The target is the UPF0146 protein Msp_1203 from Methanobacteriaceae.

Target sequence: MSKVWENFSEYIINNYQDSKKIIEVGVGKITEPSDILKKHLPNTTINLVDIYPCNSDVIKDDITNPTDKIYEDADLIYSIRPPEELQPDILKLSDKYNSDVIIKPLFTEEINFNFQQRLKLVNYKRMAFYIMKRE

Starting nanobody, numbered sequentially along the chain: QVQLVESGGGVVQPGRSLRLSCAASGFISSIIRMGWYRQAPGKQRELVARIQVSGDLTNYADSVKGRFTISRDNSKNTMYLQMNSLKPEDTAVYYCAASRTRIVNDPDLYWGQGTQVTVSS

A model of the two together, with the target as the first chain:
Amino acid sequence: MSKVWENFSEYIINNYQDSKKIIEVGVGKITEPSDILKKHLPNTTINLVDIYPCNSDVIKDDITNPTDKIYEDADLIYSIRPPEELQPDILKLSDKYNSDVIIKPLFTEEINFNFQQRLKLVNYKRMAFYIMKRE
Amino acid sequence: QVQLVESGGGVVQPGRSLRLSCAASGFISSIIRMGWYRQAPGKQRELVARIQVSGDLTNYADSVKGRFTISRDNSKNTMYLQMNSLKPEDTAVYYCAASRTRIVNDPDLYWGQGTQVTVSS
Repeated sequence: MSKVWENFSEYIINNYQDSKKIIEVGVGKITEPSDILKKHLPNTTINLVDIYPCNSDVIKDDITNPTDKIYEDADLIYSIRPPEELQPDILKLSDKYNSDVIIKPLFTEEINFNFQQRLKLVNYKRMAFYIMKRE
Repeated sequence: QVQLVESGGGVVQPGRSLRLSCAASGFISSIIRMGWYRQAPGKQRELVARIQVSGDLTNYADSVKGRFTISRDNSKNTMYLQMNSLKPEDTAVYYCAASRTRIVNDPDLYWGQGTQVTVSS
């Protein structure tokens, strides 16, 4: 169980270690990835965003009407198990703020990706997620 | 559309210094990170040092920390590797590389042709 989140976090740590800002959108009850990132990337600003924050460390924001200051200059926006209807809005954040995106989808659902041409499937230590790279 | 040309390699005695240069040309506005890699005979190519173009953030392999310094001249679009206290283990072909992505380990890199560095008595 925790190995999936350790491996997910390890991918981000190894590949985004030079980032100035990383944002998690849709922070539900799974806090292990953000805890690991904060520990291993002390020089990276890590903002946690949810429309229904679970604690004071999570910024309340609606990504369909985003507050610029939260997302500006982000190198990476990632989301764990985002609802299908919000996935286009996560991609719009990337378009607006010129950030990379990682989406770790729901385990058992095929997600209808009209954006599959923009997303690349990554397999890392027997887990899979989607990434969109920006220049 | 990015060309990288290395220079400064050669044969030197242990304990001596060399300075490698990498001149970048072409569509260089898309480059966000540059680095030096090296490959010794029979070994995999490994990162030596990297530098972000829009800042002073640098990173070094443990084997070269304190001895090598990566730097960049923005006005000349040239990256340098100052190699001090050279050891026989530093013998390799050194490659300049450039990246357009934030993903540090992304294999989609522009590469130079390489320059040989040989450290021997």

All structures and effects on binding described here are computed, not measured.

Trial 1 makes D56G and L57P in the binder's CDR2, and the pair is predicted to stabilize the complex greatly. Asp56 has no lasting contact, whereas Gly56 grazes target Asp18, Ser19 and Lys20. Pro57 keeps leucine's contact with target Asp18 and also reaches Asn43. Binder Gln52 and Asn59 gain hydrogen bonds to target Asp75 and Asp18, respectively, although binder Asp106 loses its salt bridge to target Lys133. A flexible glycine beside a rigid proline may help seat the loop. Both substitutions are carried forward.

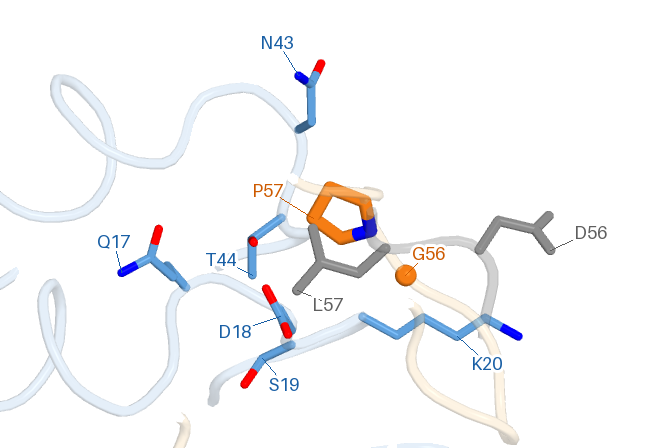
D56G and L57P near target Asp18, Lys20 and Asn43, with old side chains gray, new ones orange and target residues blue. Dashes in these pictures mark polar contacts in a single prediction; the text goes by what most predictions agree on, which may be fewer bonds.

Trial 2, D108M in CDR3, is predicted to stabilize the complex. Neither side chain holds a contact with the target, but the salt bridge from binder Asp106 to target Lys133 returns. The effect may be indirect, perhaps through removal of a negative charge near Asp106. This variant becomes the running best.

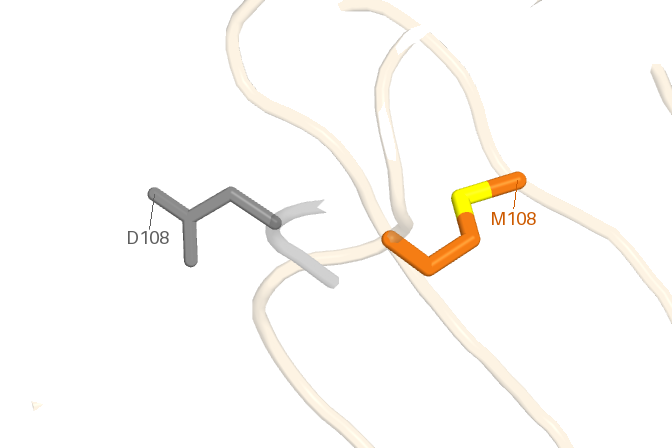
D108M, with no target residue near enough to draw.

Trial 3 combines G55R and G56L in CDR2 with I103L in CDR3, and the prediction is a strong destabilization. Arg55 adds a salt bridge to target Asp75, and Leu103 adds target Ile131 to isoleucine's contacts, while Leu56 loses glycine's light ones. The contacts alone do not explain the drop, though CDR2 may need the backbone freedom of its glycines.

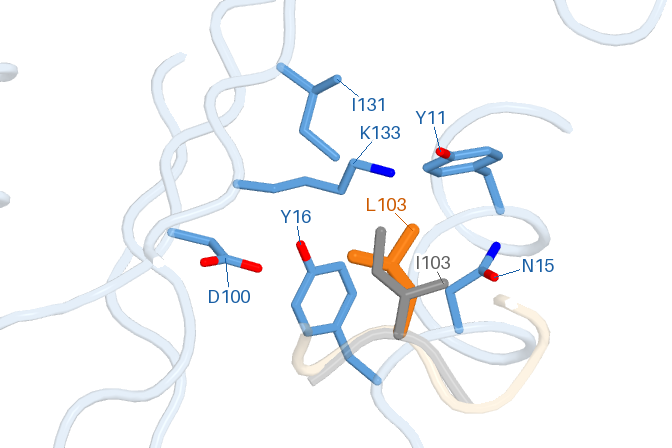
I103L among target Asn15, Tyr16, Ile131 and Lys133.

In trial 4, the CDR2 substitutions R50Y and N59V are predicted to destabilize the complex severely. In the running best, Arg50 forms a salt bridge with target Asp18 and a hydrogen bond to target Gln17, and binder Asn59 also hydrogen-bonds to Asp18. The variant cannot be placed reliably, plausibly because tyrosine lacks the charge and valine the polar group that suit this aspartate.

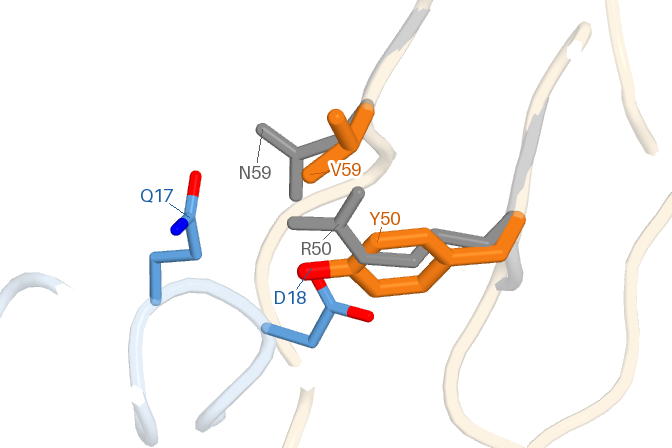
R50Y and N59V overlaid on the earlier pose, beside target Gln17 and Asp18.

Trial 5 makes R102Y alone in CDR3, with a large predicted loss of complex stability. Arg102 lies against target Tyr16, forms salt bridges with target Asp75 and Asp100, and hydrogen-bonds to the backbone of target Asn98. No dependable binding mode emerges with tyrosine, suggesting that a neutral ring cannot replace a long cation at this acidic site.

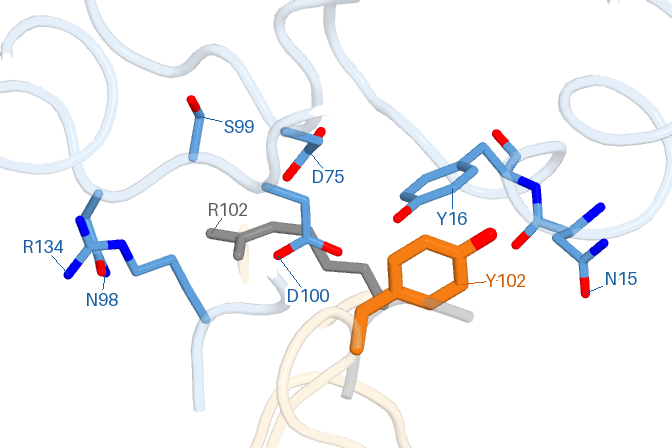
R102Y overlaid on the earlier pose, near target Tyr16, Asp75, Asn98 and Asp100.

Trial 6 brings together P57T, R102Q and V104T, which are predicted to destabilize the complex sharply. The new contacts are uncertain. Glutamine removes the charge of binder Arg102, which might suffice to explain the result. However, the binder also gives up Pro57 and Val104, the CDR3 residue that pairs backbone to backbone with target Asn15 and rests against Gln17 and Asp18.

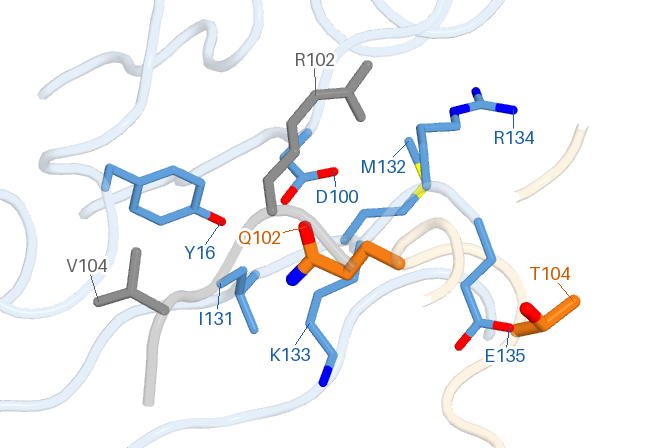
R102Q and V104T overlaid on the earlier pose, with target Tyr16, Asp100 and Lys133.

Trial 7, R100H in CDR3, leaves the predicted stability essentially unchanged. Binder Arg100 forms a salt bridge with target Glu135, while histidine only brushes Arg134 and Glu135. That bridge therefore seems to contribute little. The running best stays as it is.

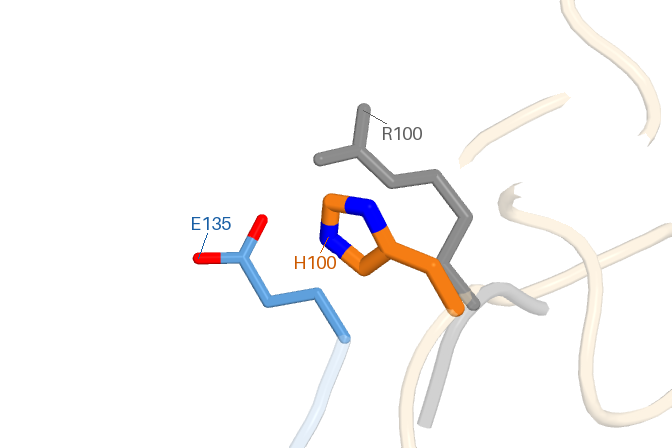
R100H beside target Glu135.

With P57H, R100Y and I103V, trial 8 is predicted to make the complex much less stable. His57 keeps proline's partners and adds hydrogen bonds to the target backbone at Asp18, Ser19 and Asn43, and Val103 meets the same residues as isoleucine. Tyr100 touches target Glu135 without a salt bridge, while binder Thr101 loses contact with Glu135 and binder Arg50 loses its bond to target Gln17. The new bonds may come at the expense of the wider fit.

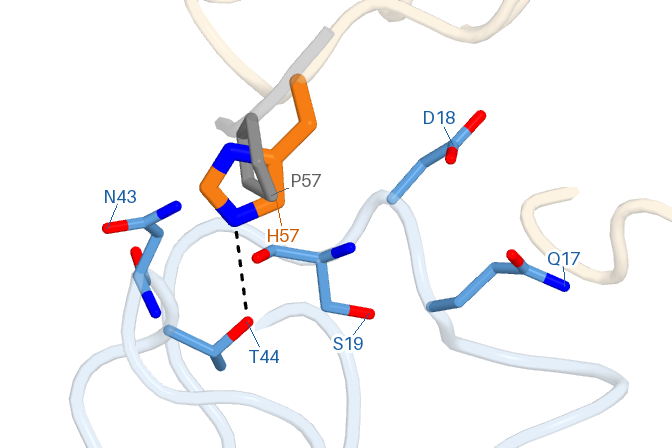
P57H near target Asp18, Ser19 and Asn43.

Trial 9 introduces R50N, R100H and R102N, and a large destabilization is predicted. The replaced arginines form salt bridges to target Asp18, Glu135, Asp75 and Asp100, and the variant has no trustworthy placement. Since R100H alone makes little difference, the likelier cause is the charge lost at binder positions 50 and 102.

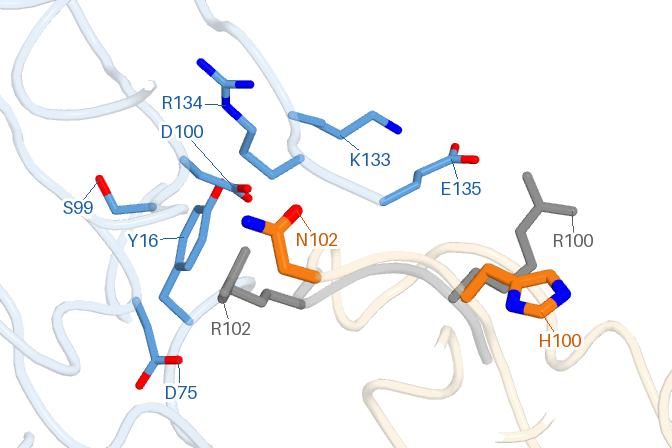
R102N and R100H overlaid on the earlier pose, near target Asp75, Asp100 and Glu135.

Trial 10 pairs R50K in CDR2 with D106E in CDR3 and is predicted to destabilize the complex greatly. The salt bridges to target Asp18 and Lys133 survive, but Lys50 lacks arginine's contacts with target Gln17, and binder Thr101 no longer meets target Glu135. Charge alone appears insufficient, and side-chain shape and reach probably matter too.

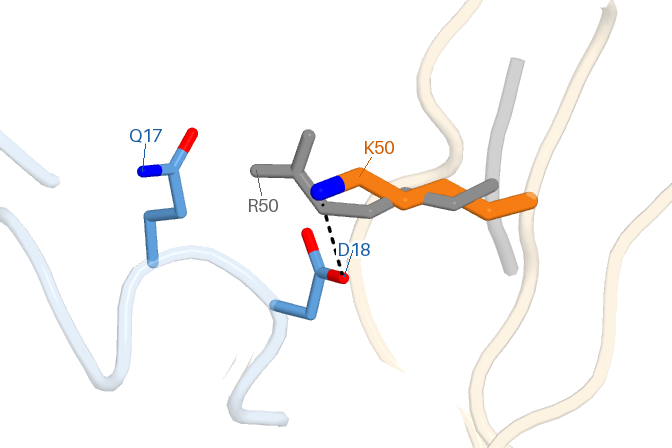
R50K beside target Gln17 and Asp18.

In trial 11, I32T and R33Y in CDR1 accompany N59F, giving a steep fall in predicted stability. Ile32 and Arg33 only skim target Arg134 and Asp18, respectively, and the variant's position is unresolved. Phenylalanine cannot reproduce the hydrogen bond from Asn59 to Asp18, but that loss cannot be separated from the CDR1 changes.

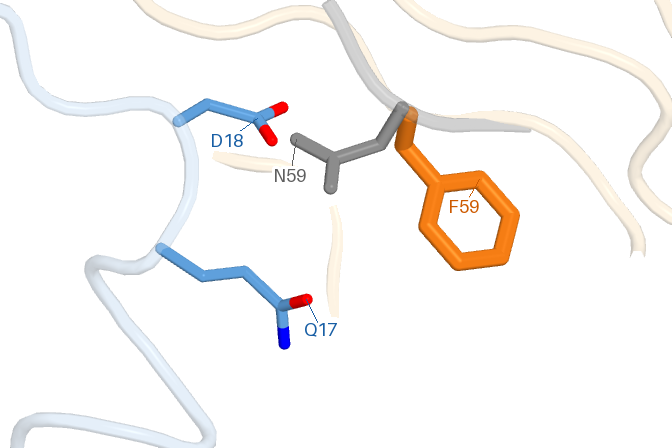
N59F overlaid on the earlier pose, beside target Gln17 and Asp18.

Trial 12 spans the CDRs with I32W, G55Y and T101D, which are predicted to destabilize the complex strongly. No reliable arrangement is found. Aspartate may be repelled by target Glu135, against which Thr101 rests, and the large rings may crowd sites where Ile32 and Gly55 make only glancing contact.

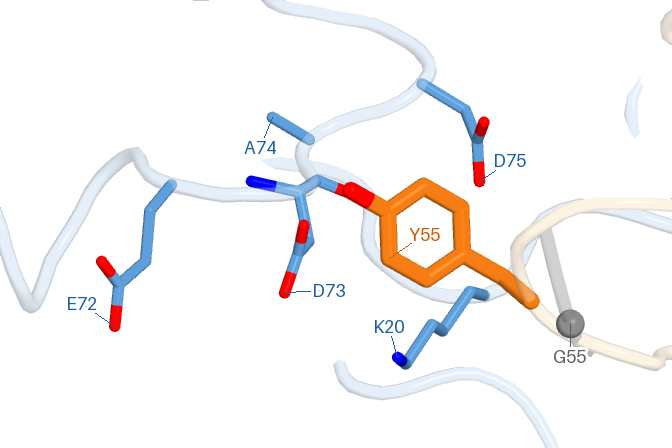
G55Y overlaid on the earlier pose, near target Lys20, Asp73 and Asp75.

For trial 13, R33K, G55Q and I103S yield a much less stable predicted complex. Ile103 sits against target Asn15, Tyr16 and Lys133, whereas serine offers only a hydrogen bond to Asn15, probably a poor exchange for nonpolar packing. Binder positions 33 and 55 lose their faint contacts, and binder Arg50 and Asn59 lose their hydrogen bonds to target Gln17 and Asp18.

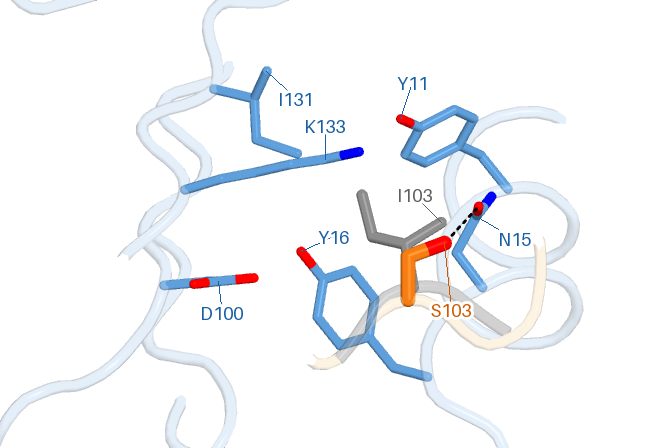
I103S among target Asn15, Tyr16 and Lys133.

Trial 14, G55A with P57G, is predicted to destabilize the complex substantially. Ala55 makes firmer contact with target Lys20, but Gly57 lets go of target Asn43 and scarcely reaches Asp18. The hydrogen bond from binder Asn59 to Asp18 also disappears. Shifting the flexible point of CDR2 may disturb the loop's shape.

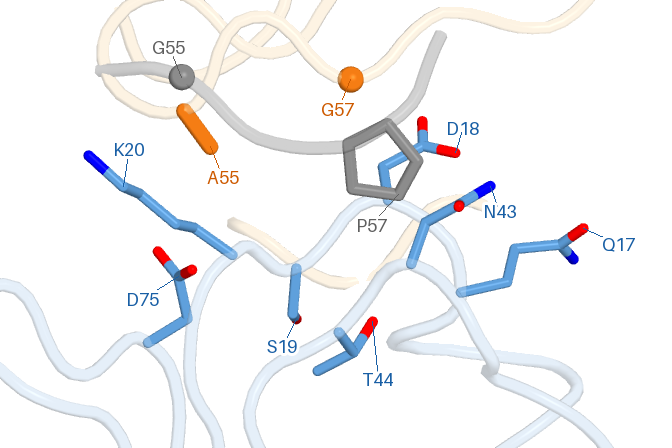
P57G and G55A near target Asp18, Lys20 and Asn43.

Trial 15 combines S54G in CDR2 with R100K and I103M in CDR3, and is predicted to stabilize the complex. Met103 retains target Asn15, Tyr16 and Lys133 and extends to Tyr11 and Ile131. Gly54 loses serine's faint contact with target Asp75, and Lys100 gives up the salt bridge to target Glu135. Methionine's long, unbranched chain may fill its site better, though no variant isolates it. All three substitutions join the running best.

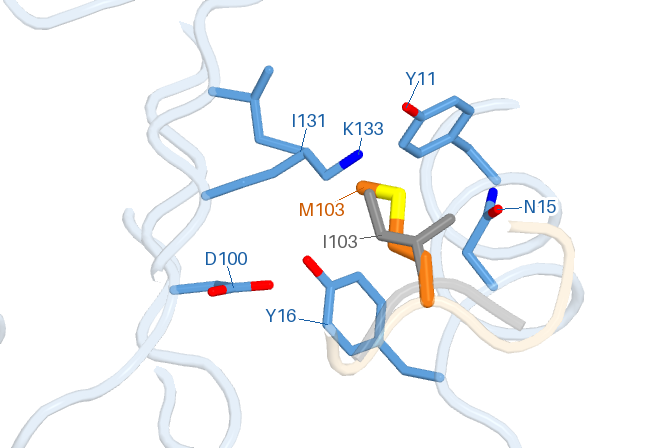
I103M among target Tyr11, Asn15, Tyr16, Ile131 and Lys133.

Trial 16 applies R102Y to this new background, and a large destabilization is again predicted. Arg102 still links target Asp75 and Asp100, and the tyrosine variant again lacks a credible placement. The neighbouring substitutions do not appear to ease the need for arginine.

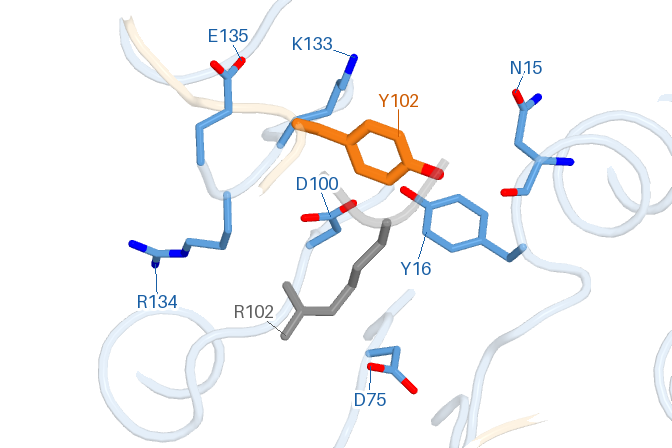
R102Y overlaid on the earlier pose, near target Tyr16, Asp75 and Asp100.

The best design overall comes from trial 15. It carries S54G, D56G, L57P, R100K, I103M and D108M, and is predicted to form a far more stable complex than the starting nanobody.

Final sequence: QVQLVESGGGVVQPGRSLRLSCAASGFISSIIRMGWYRQAPGKQRELVARIQVGGGPTNYADSVKGRFTISRDNSKNTMYLQMNSLKPEDTAVYYCAASKTRMVNDPMLYWGQGTQVTVSS

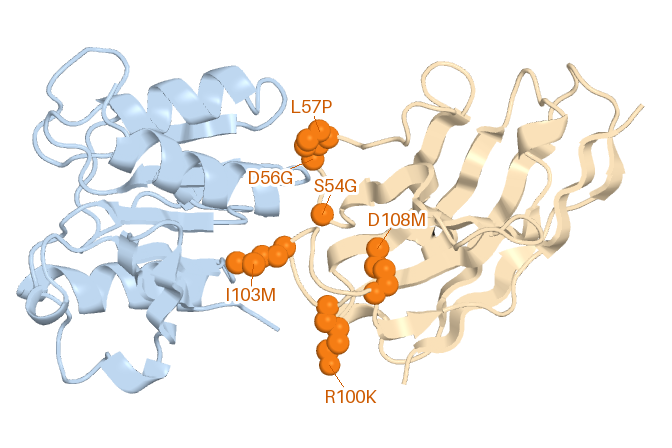
The whole final complex, with the target pale blue, the binder pale orange and side chains that differ from the start as orange spheres.

The predictions favor a binder that meets the target's aspartates with well-placed polar groups. The clearest case is Arg102, which spans target Asp75 and Asp100. Binder Arg50 and Asn59 converge on target Asp18, and Gln52 bonds to target Asp75. In CDR3, a long nonpolar residue such as Met103 appears to suit the target patch around Tyr11, Tyr16 and Ile131. Beside it, Val104 and Asn105 hydrogen-bond to target Asn15, and Asp106 pairs with target Lys133. The favored CDR2 has glycines at 55 and 56 followed by Pro57, although that evidence comes from combined substitutions.

Binder position 100 can do without its salt bridge, and methionine is preferred to aspartate at 108. The predictions argue most directly against replacing Arg102. They also disfavor combinations that replace Arg50 (even with lysine), make position 59 nonpolar, add bulk at 55 and 56, remove Pro57 or shorten the side chain at 103.